Side-chain preferences at the interface of a nanobody and a DUF1858 domain

A lone arginine stood out among the glutamates, histidines and hydrophobic side chains of a largely helical site on the target, a DUF1858 domain-containing protein from Mycoplasmatota. A nanobody modelled against this site was varied by successive swaps, and each mutant was compared with the baseline, the best design up to that point. All structures and changes in binding described here were computed, and none was checked by experiment.

Target sequence: MTNISIHTSLAELIKTYPEIKEILLSLGYEKIESPLILKTVGRLMTLNKFSELNDISMEHLKNVFARHGFTLT

Starting nanobody sequence: QVQLVESGGGLVQAGGSLRLSCAASGIISRPNVLAWYRQDPGKQRALVARIFSRGSTYYDDSVKGRFTISRDNAKNTVHLQMNSLKPEDTAVYYCNADNLKEDIEYWGQGTQVTVSS

The predicted pose of the binder on its target:
Amino acid sequence: MTNISIHTSLAELIKTYPEIKEILLSLGYEKIESPLILKTVGRLMTLNKFSELNDISMEHLKNVFARHGFTLT
Amino acid sequence: QVQLVESGGGLVQAGGSLRLSCAASGIISRPNVLAWYRQDPGKQRALVARIFSRGSTYYDDSVKGRFTISRDNAKNTVHLQMNSLKPEDTAVYYCNADNLKEDIEYWGQGTQVTVSS
């Protein structure tokens, strides 16, 4: 079980843990497939902000990420 | 109502091969993540292999190079090709389907794999 911060940028998380990109795609965040979006928006976007902007509760994210071996902190 | 049904388990000698299959008896929304888990006697279920809708795969280190997960998105079926089997691969293997967007998981009843030395 790996701890990750909800305040770390998506670009940084995906660089460290490539599976997170697949998790986000499977949650419906299709934009993250674009390398340009990842390089730009992905440097500013966090799981905390993703939750608010996409109407996915933090509880929902915690459950999903836990099933993939990540503890959100 | 969705049910997952595993098949292909059985008894095989060490060094042998088995191919596990899993089929859904209903509709599972996409995108979804398909996986195989195992449960050893007296232990909790552990991930063996996972495959995303786009075909990206992840394997437990103990099975890398020996097992191959694959899926047919049109049929929502998943397979596990198990080669070079070892006695320590003996376990009940479970099929799992996970819809991350809806936060819903489905499980099969399991299929026994027994590898004799």

Residues were numbered sequentially along each chain, not by an antibody scheme. In the starting model, the binder's CDR2 faced the target's acidic E19, E22 and E33, while CDR1 rested against target S26 and H68. From CDR3, L100 lay among target I23, S26, L27, V64 and H68, and the binder's D98, D103 and E105 formed salt bridges with the site's arginine, R67.

Pairing P31L in CDR1 with R50Y in CDR2 was computed to be strongly unfavorable. P31 had rested on target S26, while R50 had formed a salt bridge with target E19, hydrogen-bonded to the backbone of R67 and lain against H68. The mutant could not be placed reliably on the target, and this result alone did not separate the two swaps.

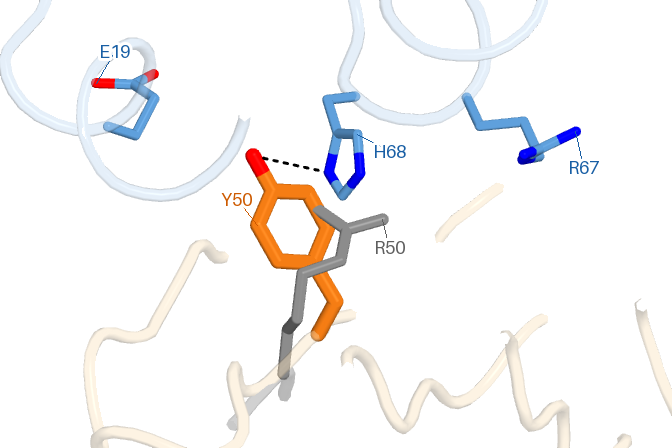
The R50Y swap is shown near target E19, R67 and H68, with the old side chain in gray, the new one in orange and target residues in blue. Throughout, dashed lines are the polar contacts of just the one model drawn; some don't hold up in repeat predictions, and the text doesn't count them.

P31L alone left predicted binding about where it was, and the baseline stood. The leucine made no consistent contact in place of the proline's with target S26, and binder Y58 lost its hydrogen bond to the backbone of target E19. Because this was tolerated, the preceding loss probably arose from R50Y or from the combination.

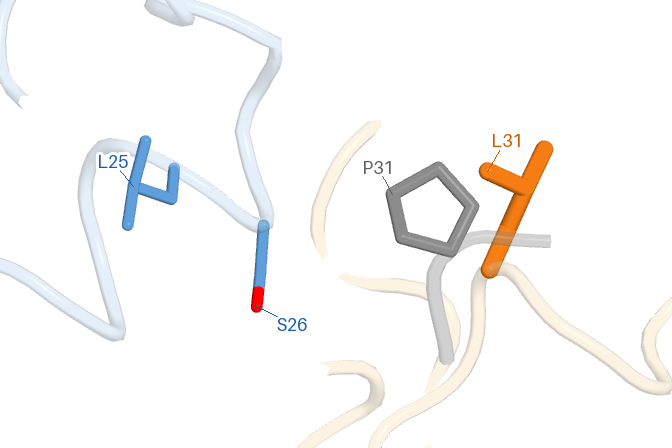
The P31L swap is shown beside target L25 and S26.

A mutant carrying F52R in CDR2 and L100V in CDR3 was expected to hurt binding severely. The F52 ring had lain against target E19, E22 and H68, and L100 had occupied the hydrophobic patch around target I23, L27 and V64. No dependable complex emerged. Removing the ring and shortening the leucine could each have cost packing, but their effects could not be told apart.

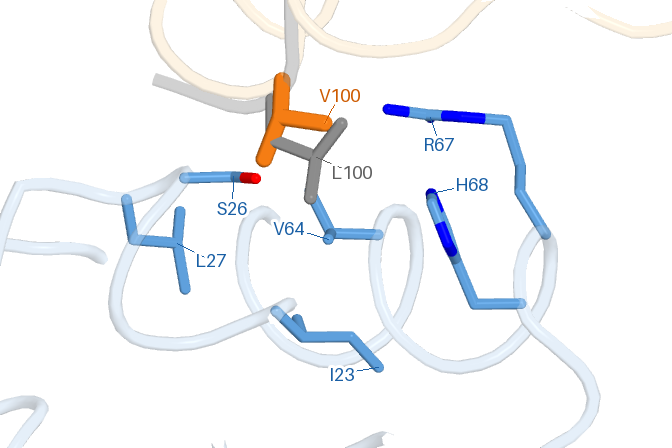
The L100V swap is shown among target I23, S26, L27, V64, R67 and H68.

The CDR3 swap E105R was computed to be neutral and was not kept. It replaced a salt bridge to target R67 with a nearby like charge, although the side chain still lay against that residue. In CDR1, binder N32 took over from P31 against target S26 and hydrogen-bonded to its backbone. Either this offset the repulsion or the original bridge had contributed little.

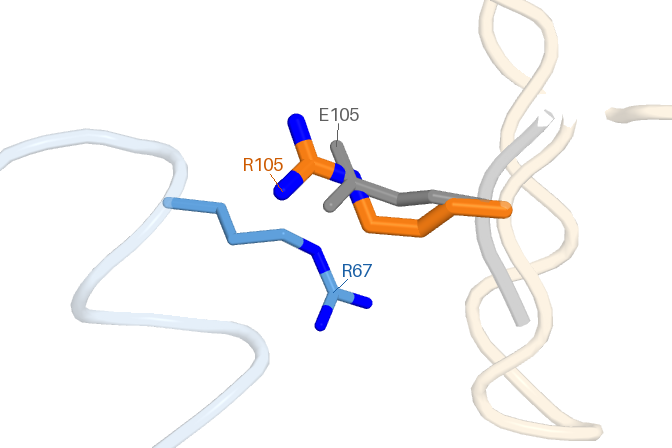
The E105R swap is shown next to target R67.

Y58K, in CDR2, was expected to help, and this mutant became the baseline. The tyrosine had leaned on target E19 and hydrogen-bonded to its backbone, whereas the lysine formed a salt bridge with its carboxylate. Binder S56 also gained a hydrogen bond to target E22. A flexible, positively charged side chain appeared to suit this acidic part of the site.

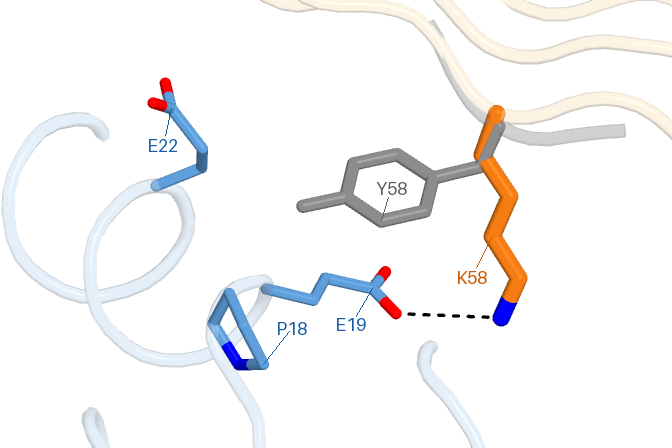
The Y58K swap is shown with target P18, E19 and E22.

Combining V33I in CDR1 with E105R was computed to be highly unfavorable, so neither was carried forward. V33 had only grazed target S26 and H68, and the isoleucine settled against S26, while R105 again brought a positive charge close to target R67. Binder R50 gained a hydrogen bond to target H68, and binder D103 lost one to target N63. These modest shifts did not account for so large a penalty.

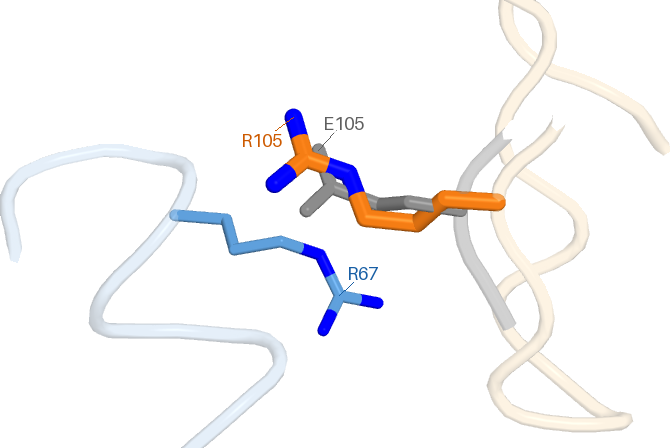
The E105R swap of this double mutant is shown beside target R67.

P31L together with F52Y was computed to be favorable, and both entered the baseline. The leucine brushed target L25, S26 and E30, where the proline had by then had no stable contact. The tyrosine preserved the ring's packing against target E19, E22 and H68 and added hydrogen bonds to E19 and H68. Its hydroxyl offered a plausible explanation, given that P31L had earlier been neutral, but F52Y was not tested alone.

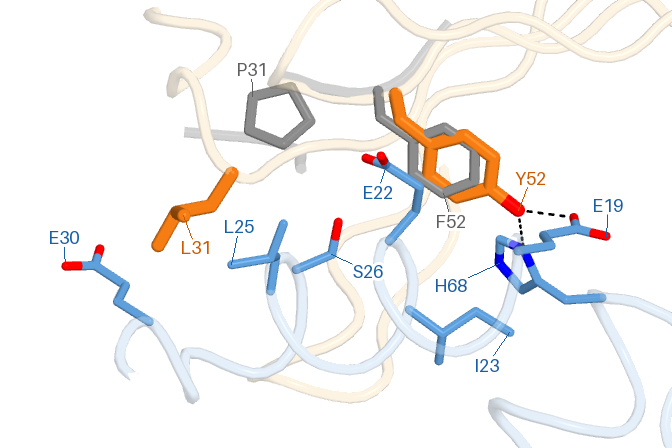
The F52Y and P31L swaps are shown with target E19, E22, I23, L25, S26, E30 and H68.

Introducing Y52K with the CDR3 swap D98Y was expected to hurt greatly. The pair removed the ring that had covered target E19, E22 and H68, along with an aspartate that had made a salt bridge to target R67 and a hydrogen bond to H68. The mutant's position on the target was uncertain, and either loss could have been responsible.

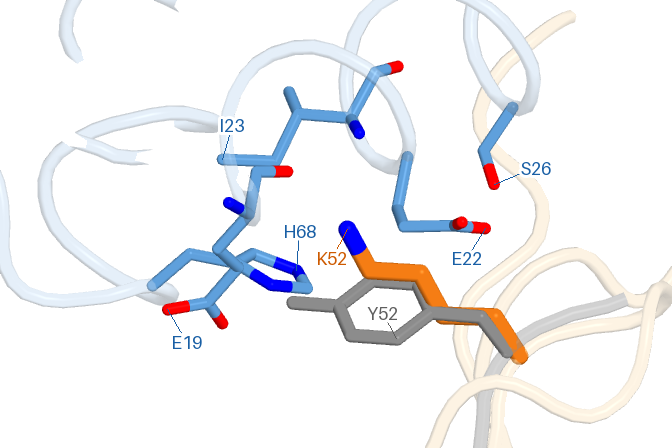
The Y52K swap is shown with the mutant laid onto the baseline's pose, near target E19, E22, I23, S26 and H68.

K101R in CDR3 made no appreciable difference to computed binding, and the lysine was retained. K101 had hydrogen-bonded through its backbone to target H60, whereas the arginine lay against target L27. The swap conserved charge and a long side chain, and seemed to trade one modest contact for another.

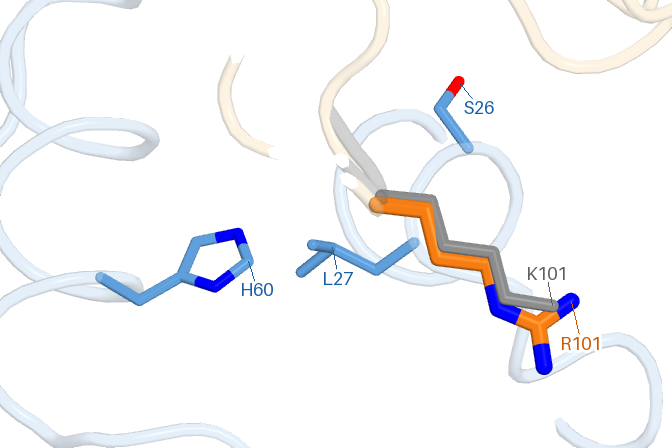
The K101R swap is shown near target S26, L27 and H60.

The charge reversal K58E was computed to be unfavorable and was discarded. A carboxylate now sat close to target E19, where the lysine had formed a salt bridge. Binder R50 and Y52 lost their contacts with E19 as well. New links from binder R30 to target E30 and from the binder's L31 backbone to target S26 did not compensate. Taken with Y58K, this suggested that position 58 responded to charge, with lysine ahead of both tyrosine and glutamate.

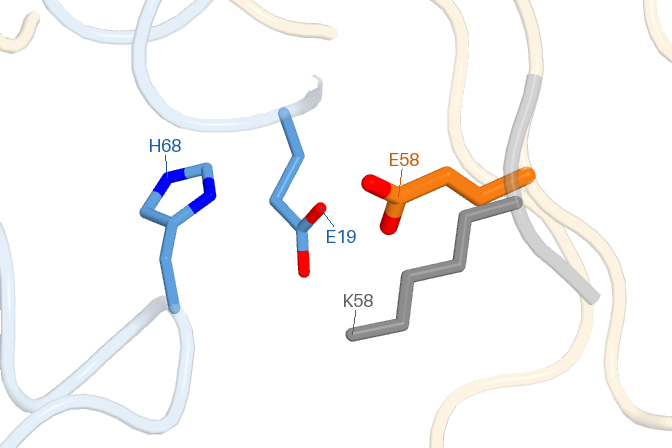
The K58E swap is shown with target E19 and H68.

Y52N was expected to hurt binding badly. The asparagine hydrogen-bonded to target E22 but reproduced neither the tyrosine's packing nor its bonds to E19 and H68. Binder R54 gained contacts with target E22 and L25, while binder S56 lost its bond to E22 and binder L100 drew away from target I23. A small polar group was apparently no substitute for the broad face of a ring.

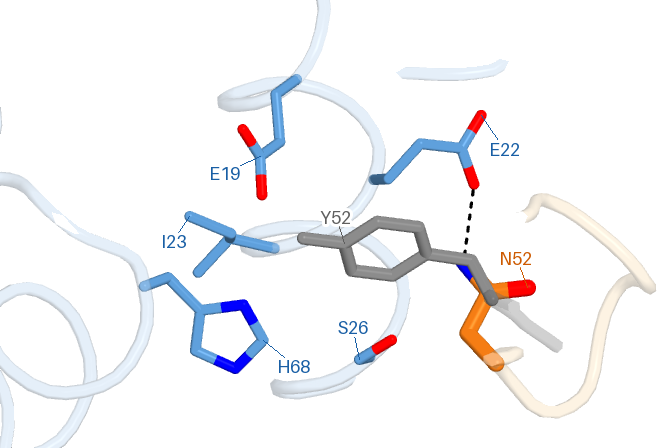
The Y52N swap is shown among target E19, E22, I23, S26 and H68.

With R50V, predicted binding was essentially unchanged, and the baseline kept its arginine. The valine held none of the former contacts with target E19, R67 and H68, and binder Y52 also parted from H68. In possible compensation, binder R30 formed a salt bridge with target E30, and the binder's L31 backbone bonded to target S26. Since the arginine was dispensable here, the earlier penalty with R50Y may have reflected a poorly accommodated ring more than a lost charge.

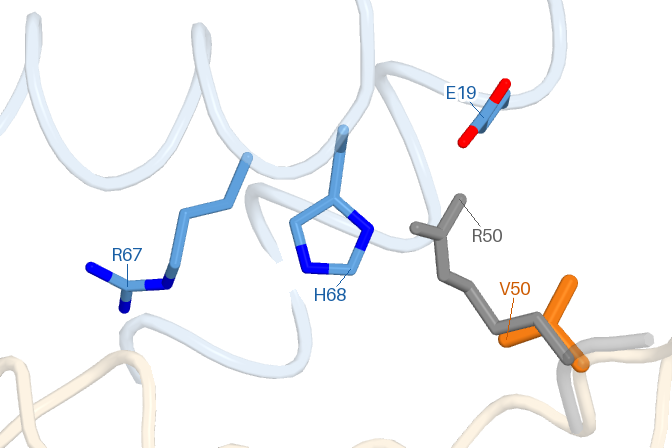
The R50V swap is shown near target E19, R67 and H68.

Lengthening a CDR3 acid through D103E was computed to be unfavorable. The glutamate still lay against target H60 and hydrogen-bonded to N63, but the salt bridge to R67 was gone, as was the backbone bond from binder K101 to target H60. As the charge was unchanged, the extra methylene had probably moved the carboxylate out of position.

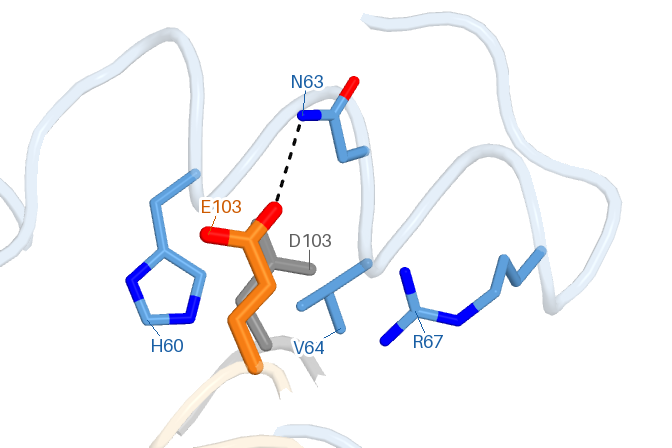
The D103E swap is shown with target H60, N63, V64 and R67.

A strongly unfavorable change was computed for L100Y. The leucine had nestled among target I23, S26, L27, V64 and H68, with its backbone bonded to H60, and no reliable arrangement was found for the tyrosine. A larger, rigid side chain with a polar tip may have been a poor fit for this mostly aliphatic patch.

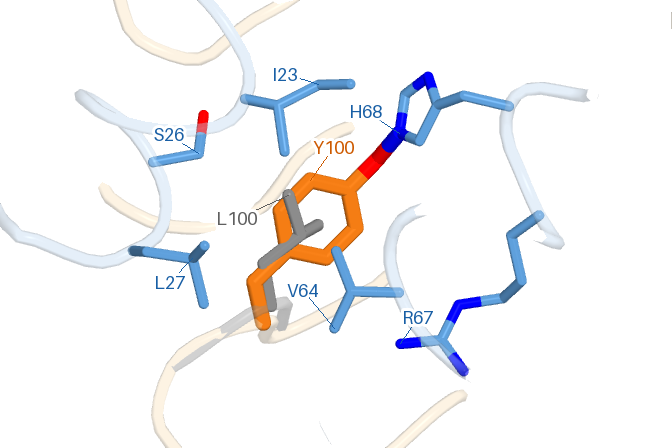
The L100Y swap is shown among target I23, S26, L27, V64, R67 and H68.

The swap Y52R was expected to hurt considerably. Its contacts alone did not explain this, since the arginine lay against target E19 and E22, formed a salt bridge with E19 and hydrogen-bonded to H68, although it no longer packed against the histidine. One inference was that aromatic shape and rigidity mattered more than complementary charge at position 52, even between two glutamates.

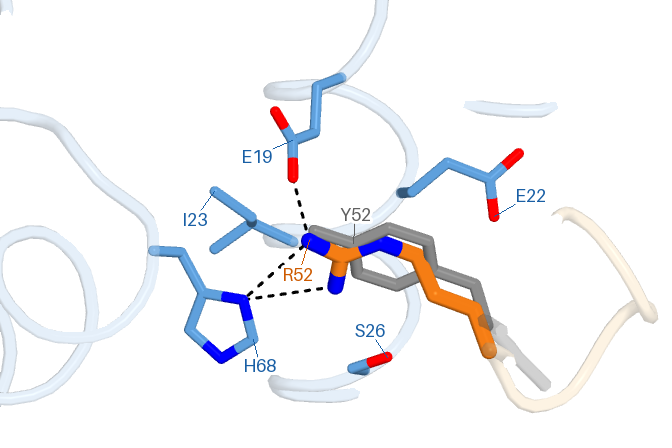
The Y52R swap is shown with target E19, E22, I23, S26 and H68.

The double mutant Y52M and K101Y was computed to be far less favorable than the baseline. Y52 had engaged target E19, E22 and H68, and the K101 backbone had bonded to target H60, but the new complex was too uncertain for contacts to be assigned. The result agreed with a need for a ring at position 52, though K101Y could also have contributed.

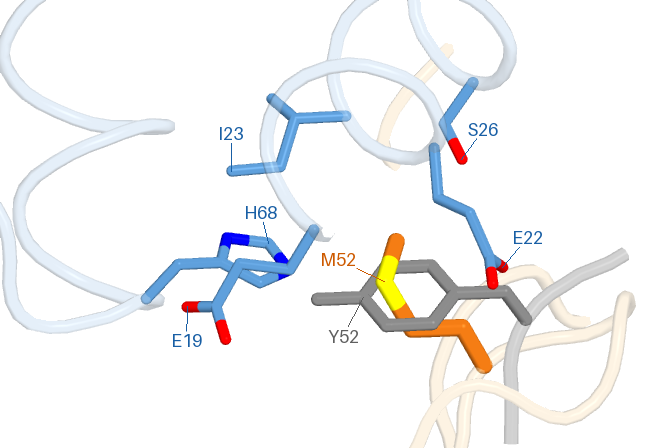
The Y52M swap is shown near target E19, E22, I23, S26 and H68.

On its own, D98Y was expected to hurt severely. The aspartate had paired with target R67 and hydrogen-bonded to H68, and the mutant yielded no trustworthy binding geometry. This swap was therefore enough for a large predicted loss without Y52K, presumably through the missing charge, the added bulk or both.

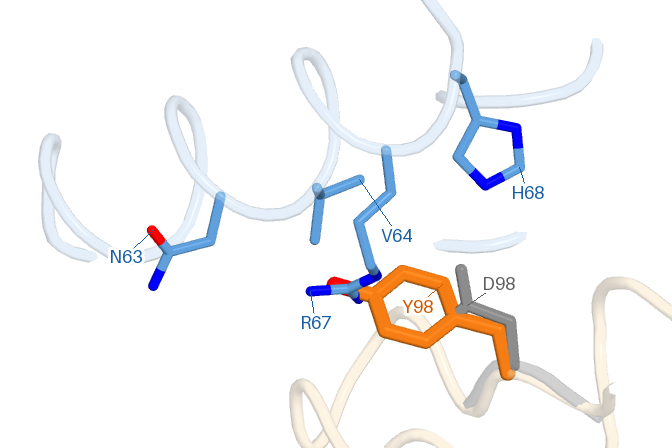
The D98Y swap is shown with the mutant laid onto the baseline's pose, near target N63, V64, R67 and H68.

On its own, V33I was expected to help, and it joined the baseline. The valine had contacted only target H68, whereas the isoleucine reached S26 too, suggesting that its extra carbon filled a small gap. The binder's L31 backbone gained a hydrogen bond to target S26, while binder Y52 gave up its contacts with H68. The earlier loss with V33I and E105R thus seemed to depend on that pairing or on the older baseline.

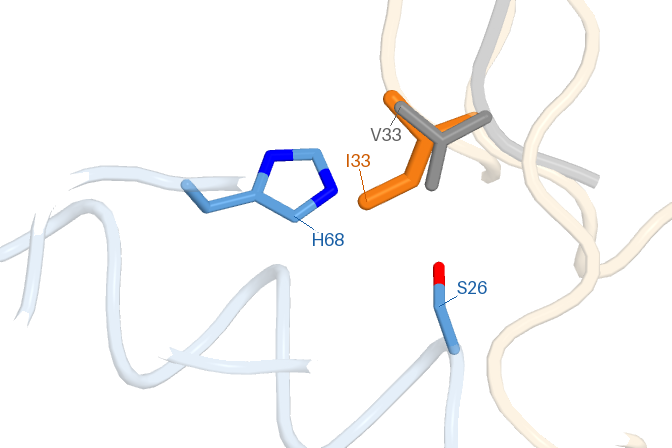
The V33I swap is shown beside target S26 and H68.

Y52S was computed to be very unfavorable, and the tyrosine stayed. Y52 had hydrogen-bonded to target E19 and lain across E19 and E22, but the serine touched and bonded to E22 alone. The binder's L31 and S56 lost their hydrogen bonds to target S26 and E22, although binder R50 gained one to target H68. A hydroxyl without the ring appeared insufficient.

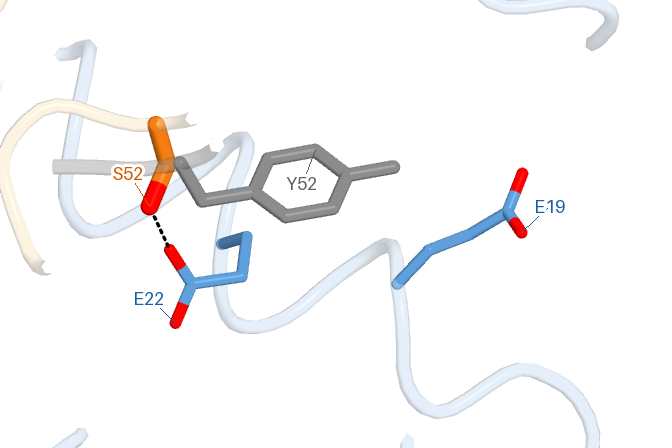
The Y52S swap is shown with target E19 and E22.

The best design overall carried P31L, V33I, F52Y and Y58K. Its interface was modelled with confidence, and its predicted binding was far more favorable than that of the starting nanobody.

Final nanobody sequence: QVQLVESGGGLVQAGGSLRLSCAASGIISRLNILAWYRQDPGKQRALVARIYSRGSTKYDDSVKGRFTISRDNAKNTVHLQMNSLKPEDTAVYYCNADNLKEDIEYWGQGTQVTVSS

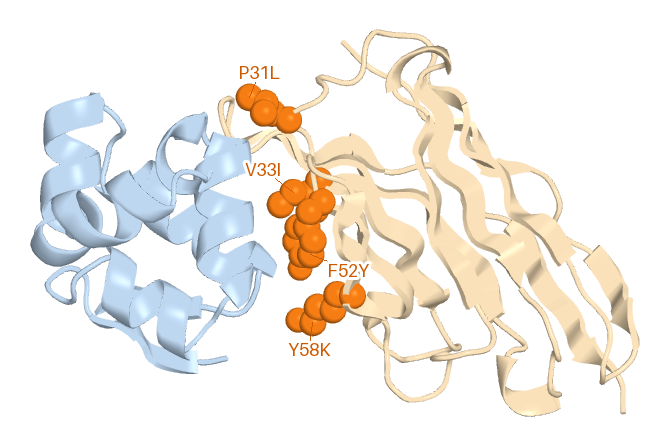
The whole final complex is shown with the target in pale blue, the binder in pale orange and the side chains that differ from the start as orange spheres.

Taken together, the predictions favored an interface carried by binder positions 52, 58, 98, 100 and 103. Against target E19 and E22, they favored an aromatic ring at 52, tyrosine in the best design, supported by a lysine at 58. The patch formed by target I23, L27 and V64 was best served by leucine at 100, and target R67 by aspartates at 98 and 103. Isoleucine at binder position 33 added packing near target S26 and H68, whereas positions 31, 50, 101 and 105 each tolerated a single swap. The predictions argued against small or positively charged replacements for the ring at 52, an acid at 58, a longer acid at 103 and tyrosine at 98 or 100, and they gave reason for caution over tyrosine at 50 and over combining arginine at 105 with isoleucine at 33.